The target is a bacterial thioredoxin domain-containing protein: MSAPPIRATYTLVDHDDRAVTEASYRGRWQLVQFGFTGCRVVCPRALAKLSGVLDEVDAVAGADALVPLYITVDPERDSPEVLKAFLAGSHPRFTGLTGTTAQVEAAKSSFRIFTRRRAAPEGYDVAHTAITYLLDPEGRPARHWADTVDGPVLRDDLIGLLEPAG

The starting design is a 70-residue minibinder: NVELKDLLKEFSKEDALFIVEFAFSQSDDEAKQKEVIAHFLEKNFGPPEDEEYQVMSKYMDKLFDEYKNQ

Predicted structure:
């Protein structure tokens, strides 16, 4: 028995209102993390870990080799402007991606991201699959990790994958 | 009462199987594989004492064993 494979395709809008797909970043690796701006503990922790890892990877491989992407699971609240402001302060290495509800649902399906909306004091919260994805320079799925992966392990894996054959 | 059939409307067998396959891809150690699944369950279905977690955990254990033995 086997699940259908991850397709890792998307048609979205970045936090500068530019239309993007997985092909828009051809030639560079894409590090894809799903989350949203209203996530109070888990998403900030994941982003802080990823930001630290990215600083180390950039020092070895250069900042142009990898495009870090933060795709919202909550497009109703996460407009391009909201995502941009959210990322600029603490996680400026990331580009935020959002879109219509239909576009975000298609991206979630393509990555096999599961979400559940739950009631919360300020309206609702969104439980979501906690996996970090890597797409190769052709936009195809290459690797994925649990968001609990140890930072040094993720760093070493990324450096190994991004390095040109020696 | 939480029933598996209602949970599977939101989180299909294919979704569950993806998480099992993902766990096997992360480690060859069964304890670590089960930790990956437990982390997913806690995040999406609540802590281990929640009925949704318990119902889904039993289902995931069944899929895990089937996958392991294929």
């Amino acid at each position: 028995m086997s699940a259908p494979p991850i397709r890792a395709t998307y048609t979205l809008v970045d936090h500068d209102d530019r239309a993007v797909t997985e092909a828009s970043y051809r030639g560079r690796w894409q590090l894809v993390q799903f989350g949203f701006t209203g996530c109070r503990v888990v998403c900030p922790r994941a982003l802080a870990k990823l930001s630290g890892v990215l600083d180390e990877v950039d020092a070895v491989a250069g900042a142009d080799a990898l495009v870090p992407l933060y795709i919202t699971v909550d497009p109703e609240r996460d407009s391009p402007e909201v995502l941009k402001a959210f990322l600029a302060g603490s996680h400026p290495r990331f580009t935020g991606l959002t879109g219509t509800t239909a576009q975000v649902e298609a991206a979630k399906s393509s990555f096999r991201i599961f979400t559940r909306r739950r009631a919360a004091p300020e309206g609702y919260d969104v439980a979501h699959t906690a996996i970090t994805y890597l797409l190769d320079p052709e936009g195809r799925p290459a690797r994925h990790w649990a968001d609990t992966v140890d930072g040094p392990v993720l760093r070493d894996d990324l450096i190994g994958l991004l390095e040109p054959a020696g | 009462n939480v029933e598996l059939k209602d949970l599977l409307k939101e989180f299909s067998k294919e979704d569950a199987l993806f998480i099992v396959e993902f766990a096997f891809s992360q480690s060859d150690d069964e304890a670590k594989q089960k930790e990956v699944i437990a982390h997913f369950l806690e995040k999406n279905f609540g802590p281990p004492e929640d009925e949704e977690y318990q119902v889904m955990s039993k289902y995931m254990d069944k899929l895990f064993d089937e996958y392991k033995n294929q």

The binder's second and third helices lie against a site formed by the target's N-terminus and its stretches around R112–R116, A130–I131 and H144–T148, where arginines sit beside aromatic and aliphatic side chains. No experiment stands behind these structures or binding outcomes; all are predictions.

## Variant 1: F18L

Following F18L, in helix 2, the complex is predicted to be less stable. The phenylalanine rests against target I6, R112 and I131, whereas leucine reaches only R112, probably being too small to span the patch. The starting design remains the template.

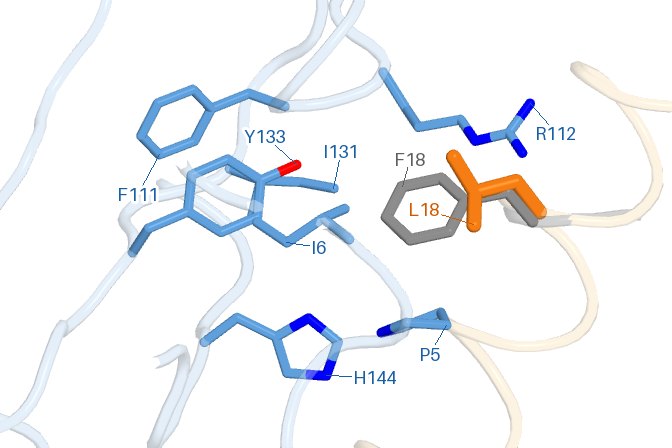
F18L, with the old side chain gray, the new one orange, and target residues including I6, R112 and I131 blue. Here and below, any dashes link polar atoms that lie close in one sampled model; the text goes by what most predictions agree on, which may be fewer bonds.

## Variant 2: E21R

Binding is modelled for E21R, also in helix 2, and the replacement helps. The glutamate hydrogen-bonds to target S2 and the A3 backbone; arginine gives these up and only grazes target P5, which binder F18 now also meets. These contacts do not readily explain the gain. This variant becomes the template.

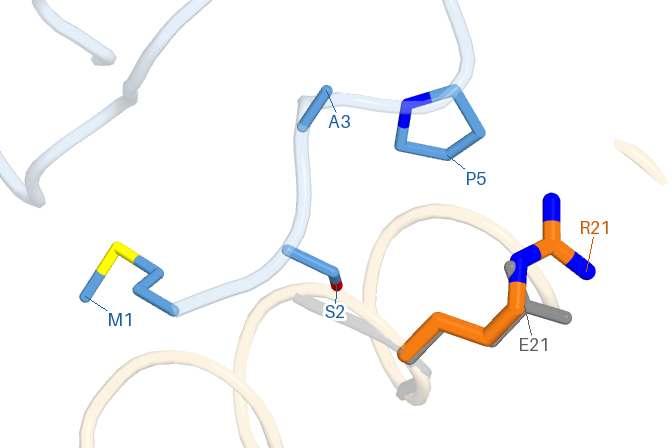
E21R beside target M1, S2, A3 and P5.

## Variant 3: K43N and N44M

In silico, K43N with N44M, both in helix 3, improves affinity over the template. Position 43 loses its salt bridge to target D147. M44 keeps the asparagine's backbone hydrogen bonds to target R116 and R118, and extends its contact beyond F114 to T115, R116, A127 and H128. The long nonpolar side chain plausibly fits these strands better, though neither replacement is tested alone. Both join E21R in the template.

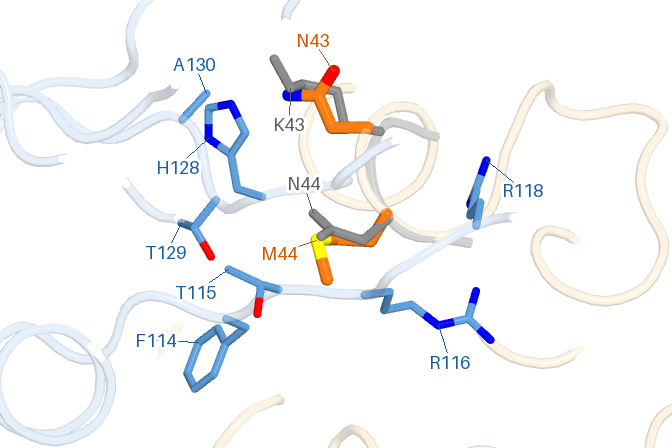
K43N and N44M with target F114, T115, R116, H128 and A130.

## Variant 4: F45G

In this binder, F45G sharply reduces predicted binding. The helix 3 phenylalanine lies against target R116, and glycine leaves almost nothing of that contact. An aromatic face suits arginine's flat, charged end, and glycine may also loosen the helix.

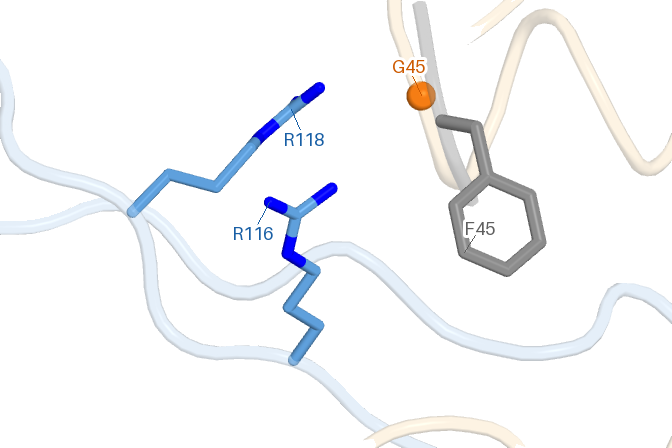
F45G beside target R116 and R118.

## Variant 5: M44Y

Following M44Y, the modelled complex is less stable. Tyrosine retains the contacts with target F114, T115 and R116 and adds a hydrogen bond to the T115 backbone, but loses A127 and H128. The rigid ring seems to follow this surface less well than methionine.

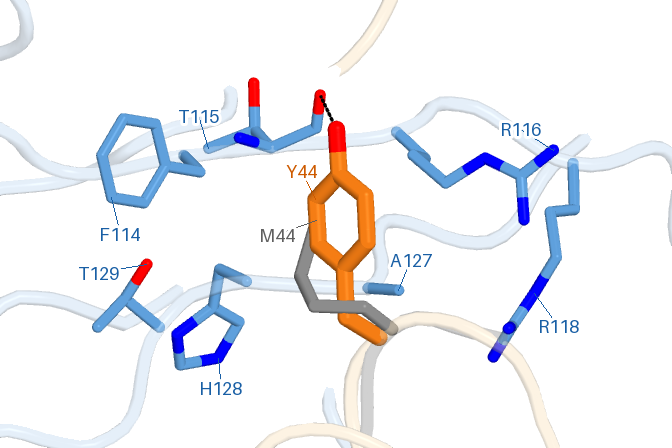
M44Y with target F114, T115, R116, A127 and H128.

## Variant 6: F11M and D15Y

Evaluated together, F11M and D15Y neither clearly help nor hurt predicted binding. Loop residue 11 still meets target F114. In helix 2, Y15 trades the salt bridge with target R112 for packing there and hydrogen bonds to its backbone and to T129, while binder F18 and I19 leave target F114. Gains and losses may cancel, and the template is unchanged.

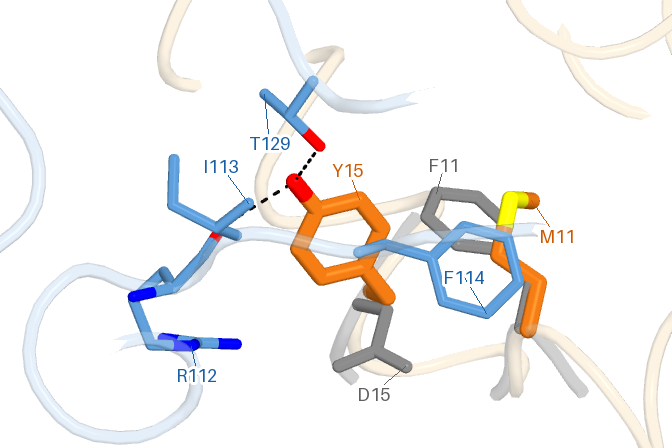
F11M and D15Y with target R112, F114 and T129.

## Variant 7: F11K and F22Y

With F11K and F22Y, computed affinity falls far below the template's. Lysine loses target F114 and finds no steady partner. In helix 2, Y22 stays against target I131 and H144, but swaps packing with W145 and A146 for hydrogen bonds to their backbone. Either loss of nonpolar contact could be responsible.

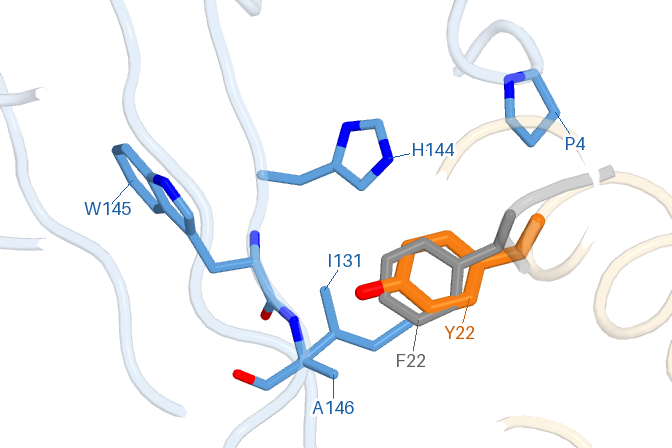
F22Y with target I131, H144, W145 and A146.

## Variant 8: F22Q

F22Q is predicted to reduce binding greatly. Glutamine touches and hydrogen-bonds to target H144, but abandons I131, W145 and A146. A polar bond is apparently a poor substitute for a ring covering this largely hydrophobic patch.

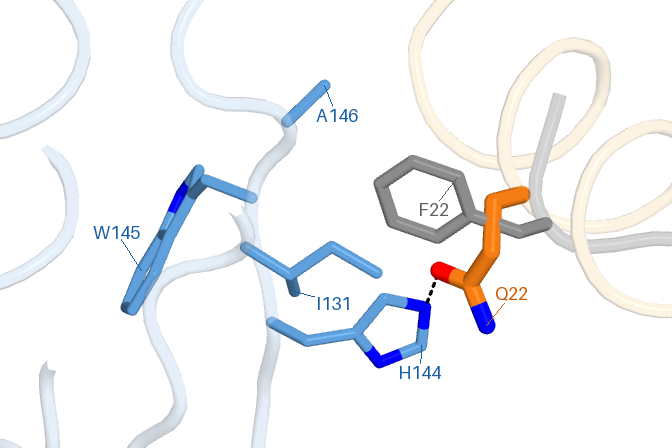
F22Q beside target I131, H144, W145 and A146.

## Variant 9: Q26L

After Q26L, in helix 2, the complex is expected to be less stable. The glutamine hydrogen-bonds to the target backbone at H144 and A146 and leans on W145. Leucine only contacts A146, and the missing amide probably accounts for the decline.

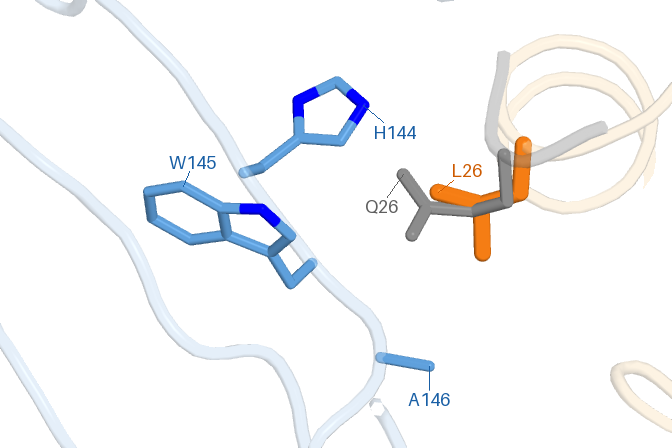
Q26L with target H144, W145 and A146.

## Variant 10: F45Q

Binding is computed for F45Q, which hurts it badly. A hydrogen bond replaces the ring's packing against target R116, and binder M44 loses both its own packing there and its backbone bond to target R118. The ring may help to seat its neighbour.

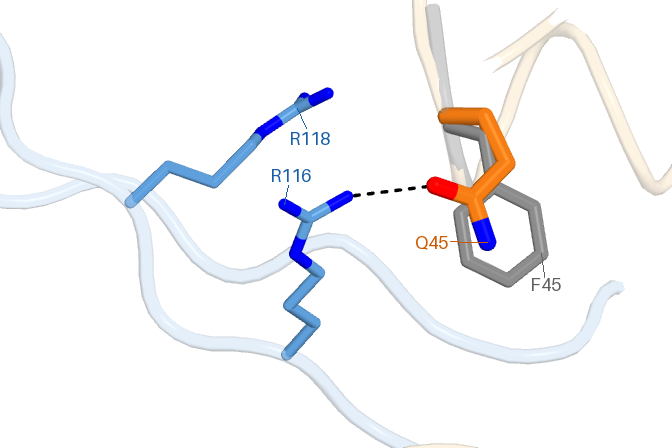
F45Q beside target R116 and R118.

## Variant 11: D15S and F45L

In silico, D15S with F45L lowers affinity steeply. Serine forfeits the salt bridge to target R112 and scarcely reaches F114, while leucine only brushes target R116. The earlier replacements of binder F45 make leucine a suspect, but the effects cannot be separated.

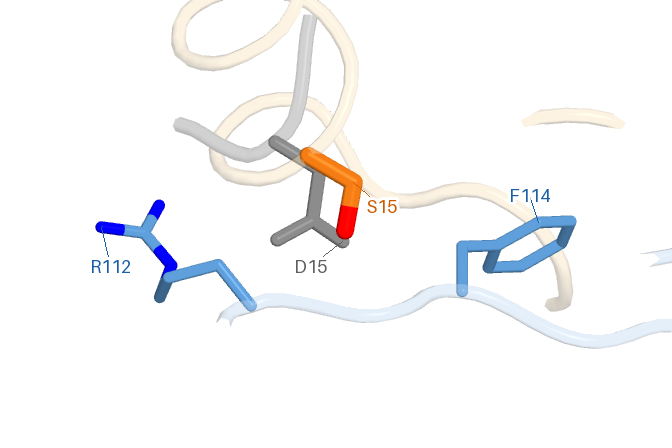
D15S with target R112 and F114.

## Variant 12: F22Y and M44Y

Combining F22Y and M44Y greatly reduces predicted binding. Y22 again bonds to the target backbone but loses its packing against W145. Y44 loses target A127 and H128, along with the backbone bonds to R116 and R118. The drop exceeds that for M44Y alone, suggesting that the hydroxyl at 22 adds a cost.

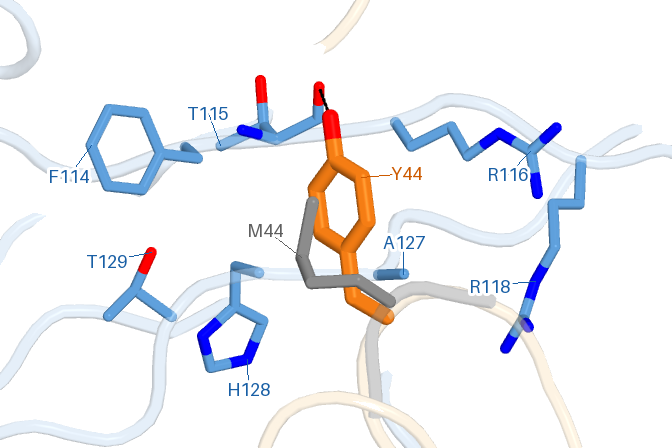
M44Y among target T115, R116, R118, A127 and H128.

## Variant 13: D15W and F18Q

Following D15W and F18Q, the modelled complex is far less stable. Tryptophan keeps target F114 but cannot form the salt bridge to R112. Where F18 spans target P5, I6, R112 and F114, glutamine retains only R112. New contacts from binder F11 and F40 evidently do not compensate.

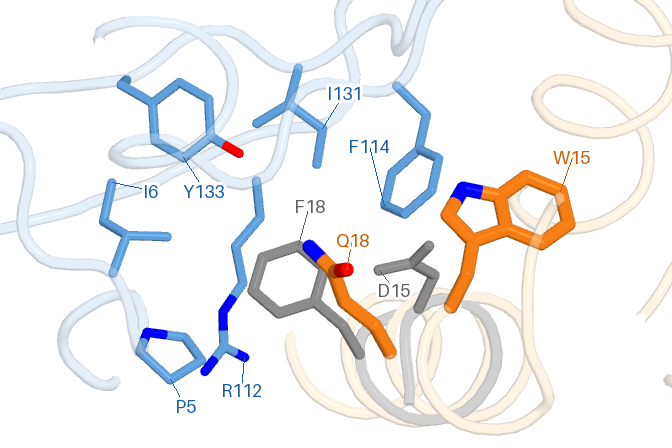
D15W and F18Q with target P5, I6, R112 and F114.

## Variant 14: F18Q

Evaluated alone, F18Q severely hurts predicted binding. Glutamine stays against target R112 and F114 but loses the nonpolar P5 and I6, and binder D15 loses its salt bridge. Together with the leucine result, this suggests that both size and hydrophobicity matter here.

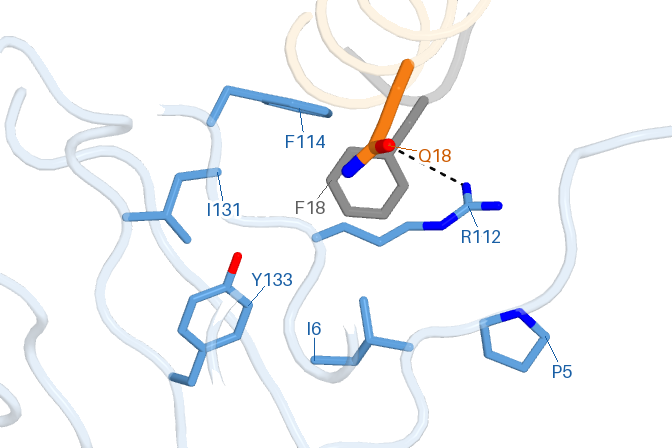
F18Q beside target P5, I6, R112 and F114.

## Variant 15: F45V

The F45V variant's computed affinity declines sharply relative to the template. Valine merely skims target R116 and R118, and binder M44 suffers the same losses as with F45Q. Hydrophobicity alone seems insufficient without the ring's reach and flat face.

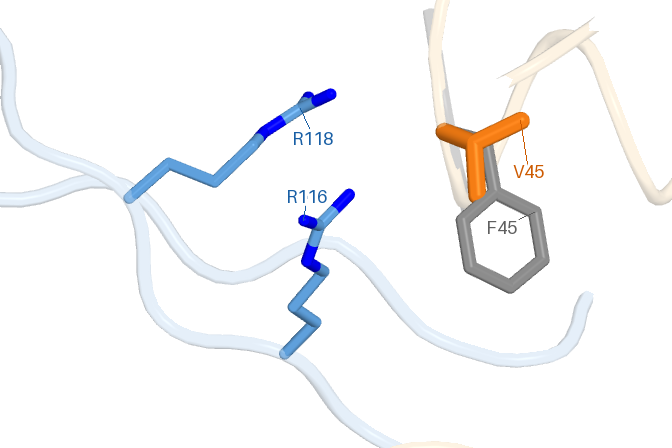
F45V with target R116 and R118.

## Variant 16: M44K

In this binder, M44K is predicted to weaken binding greatly. Lysine contacts target R116 and hydrogen-bonds to the T115 backbone, but methionine's wider packing and backbone bonds disappear, and binder F45 comes away from target R116. A positive charge is probably unwelcome so near the target's arginines.

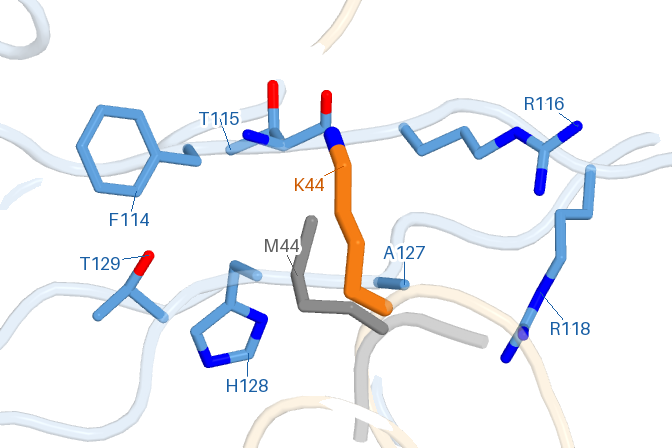
M44K with target F114, T115, R116, R118 and H128.

## The resulting design

The best design carries E21R, K43N and N44M, and is predicted to bind far better than the start, with a confidently modelled interface.

Its sequence is: NVELKDLLKEFSKEDALFIVRFAFSQSDDEAKQKEVIAHFLENMFGPPEDEEYQVMSKYMDKLFDEYKNQ

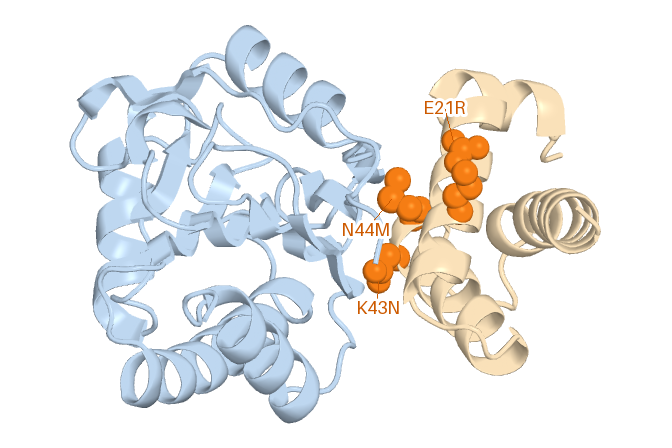
The whole final complex, with the target pale blue, the binder pale orange, and side chains that differ from the start as orange spheres.

## What this target wants

The predictions favor phenylalanine at three binder positions: 18 against target P5, I6, R112 and F114; 22 against I131 and H144–A146; and 45 against R116. At binder position 44 they favor a long, flexible, uncharged side chain, with methionine reaching from target F114 across to A127 and H128.

Around this core, they favor an amide at binder position 26 to bond with the target backbone, and arginine over glutamate at 21, for unclear reasons. Salt bridges look more negotiable, since those of binder D15 and K43 can each be lost in a paired replacement without a net predicted penalty.

The changes to avoid are shrinking the core rings, making them polar, and placing tyrosine or lysine at 44. In these models, new hydrogen bonds at the core positions do not repay the packing they displace.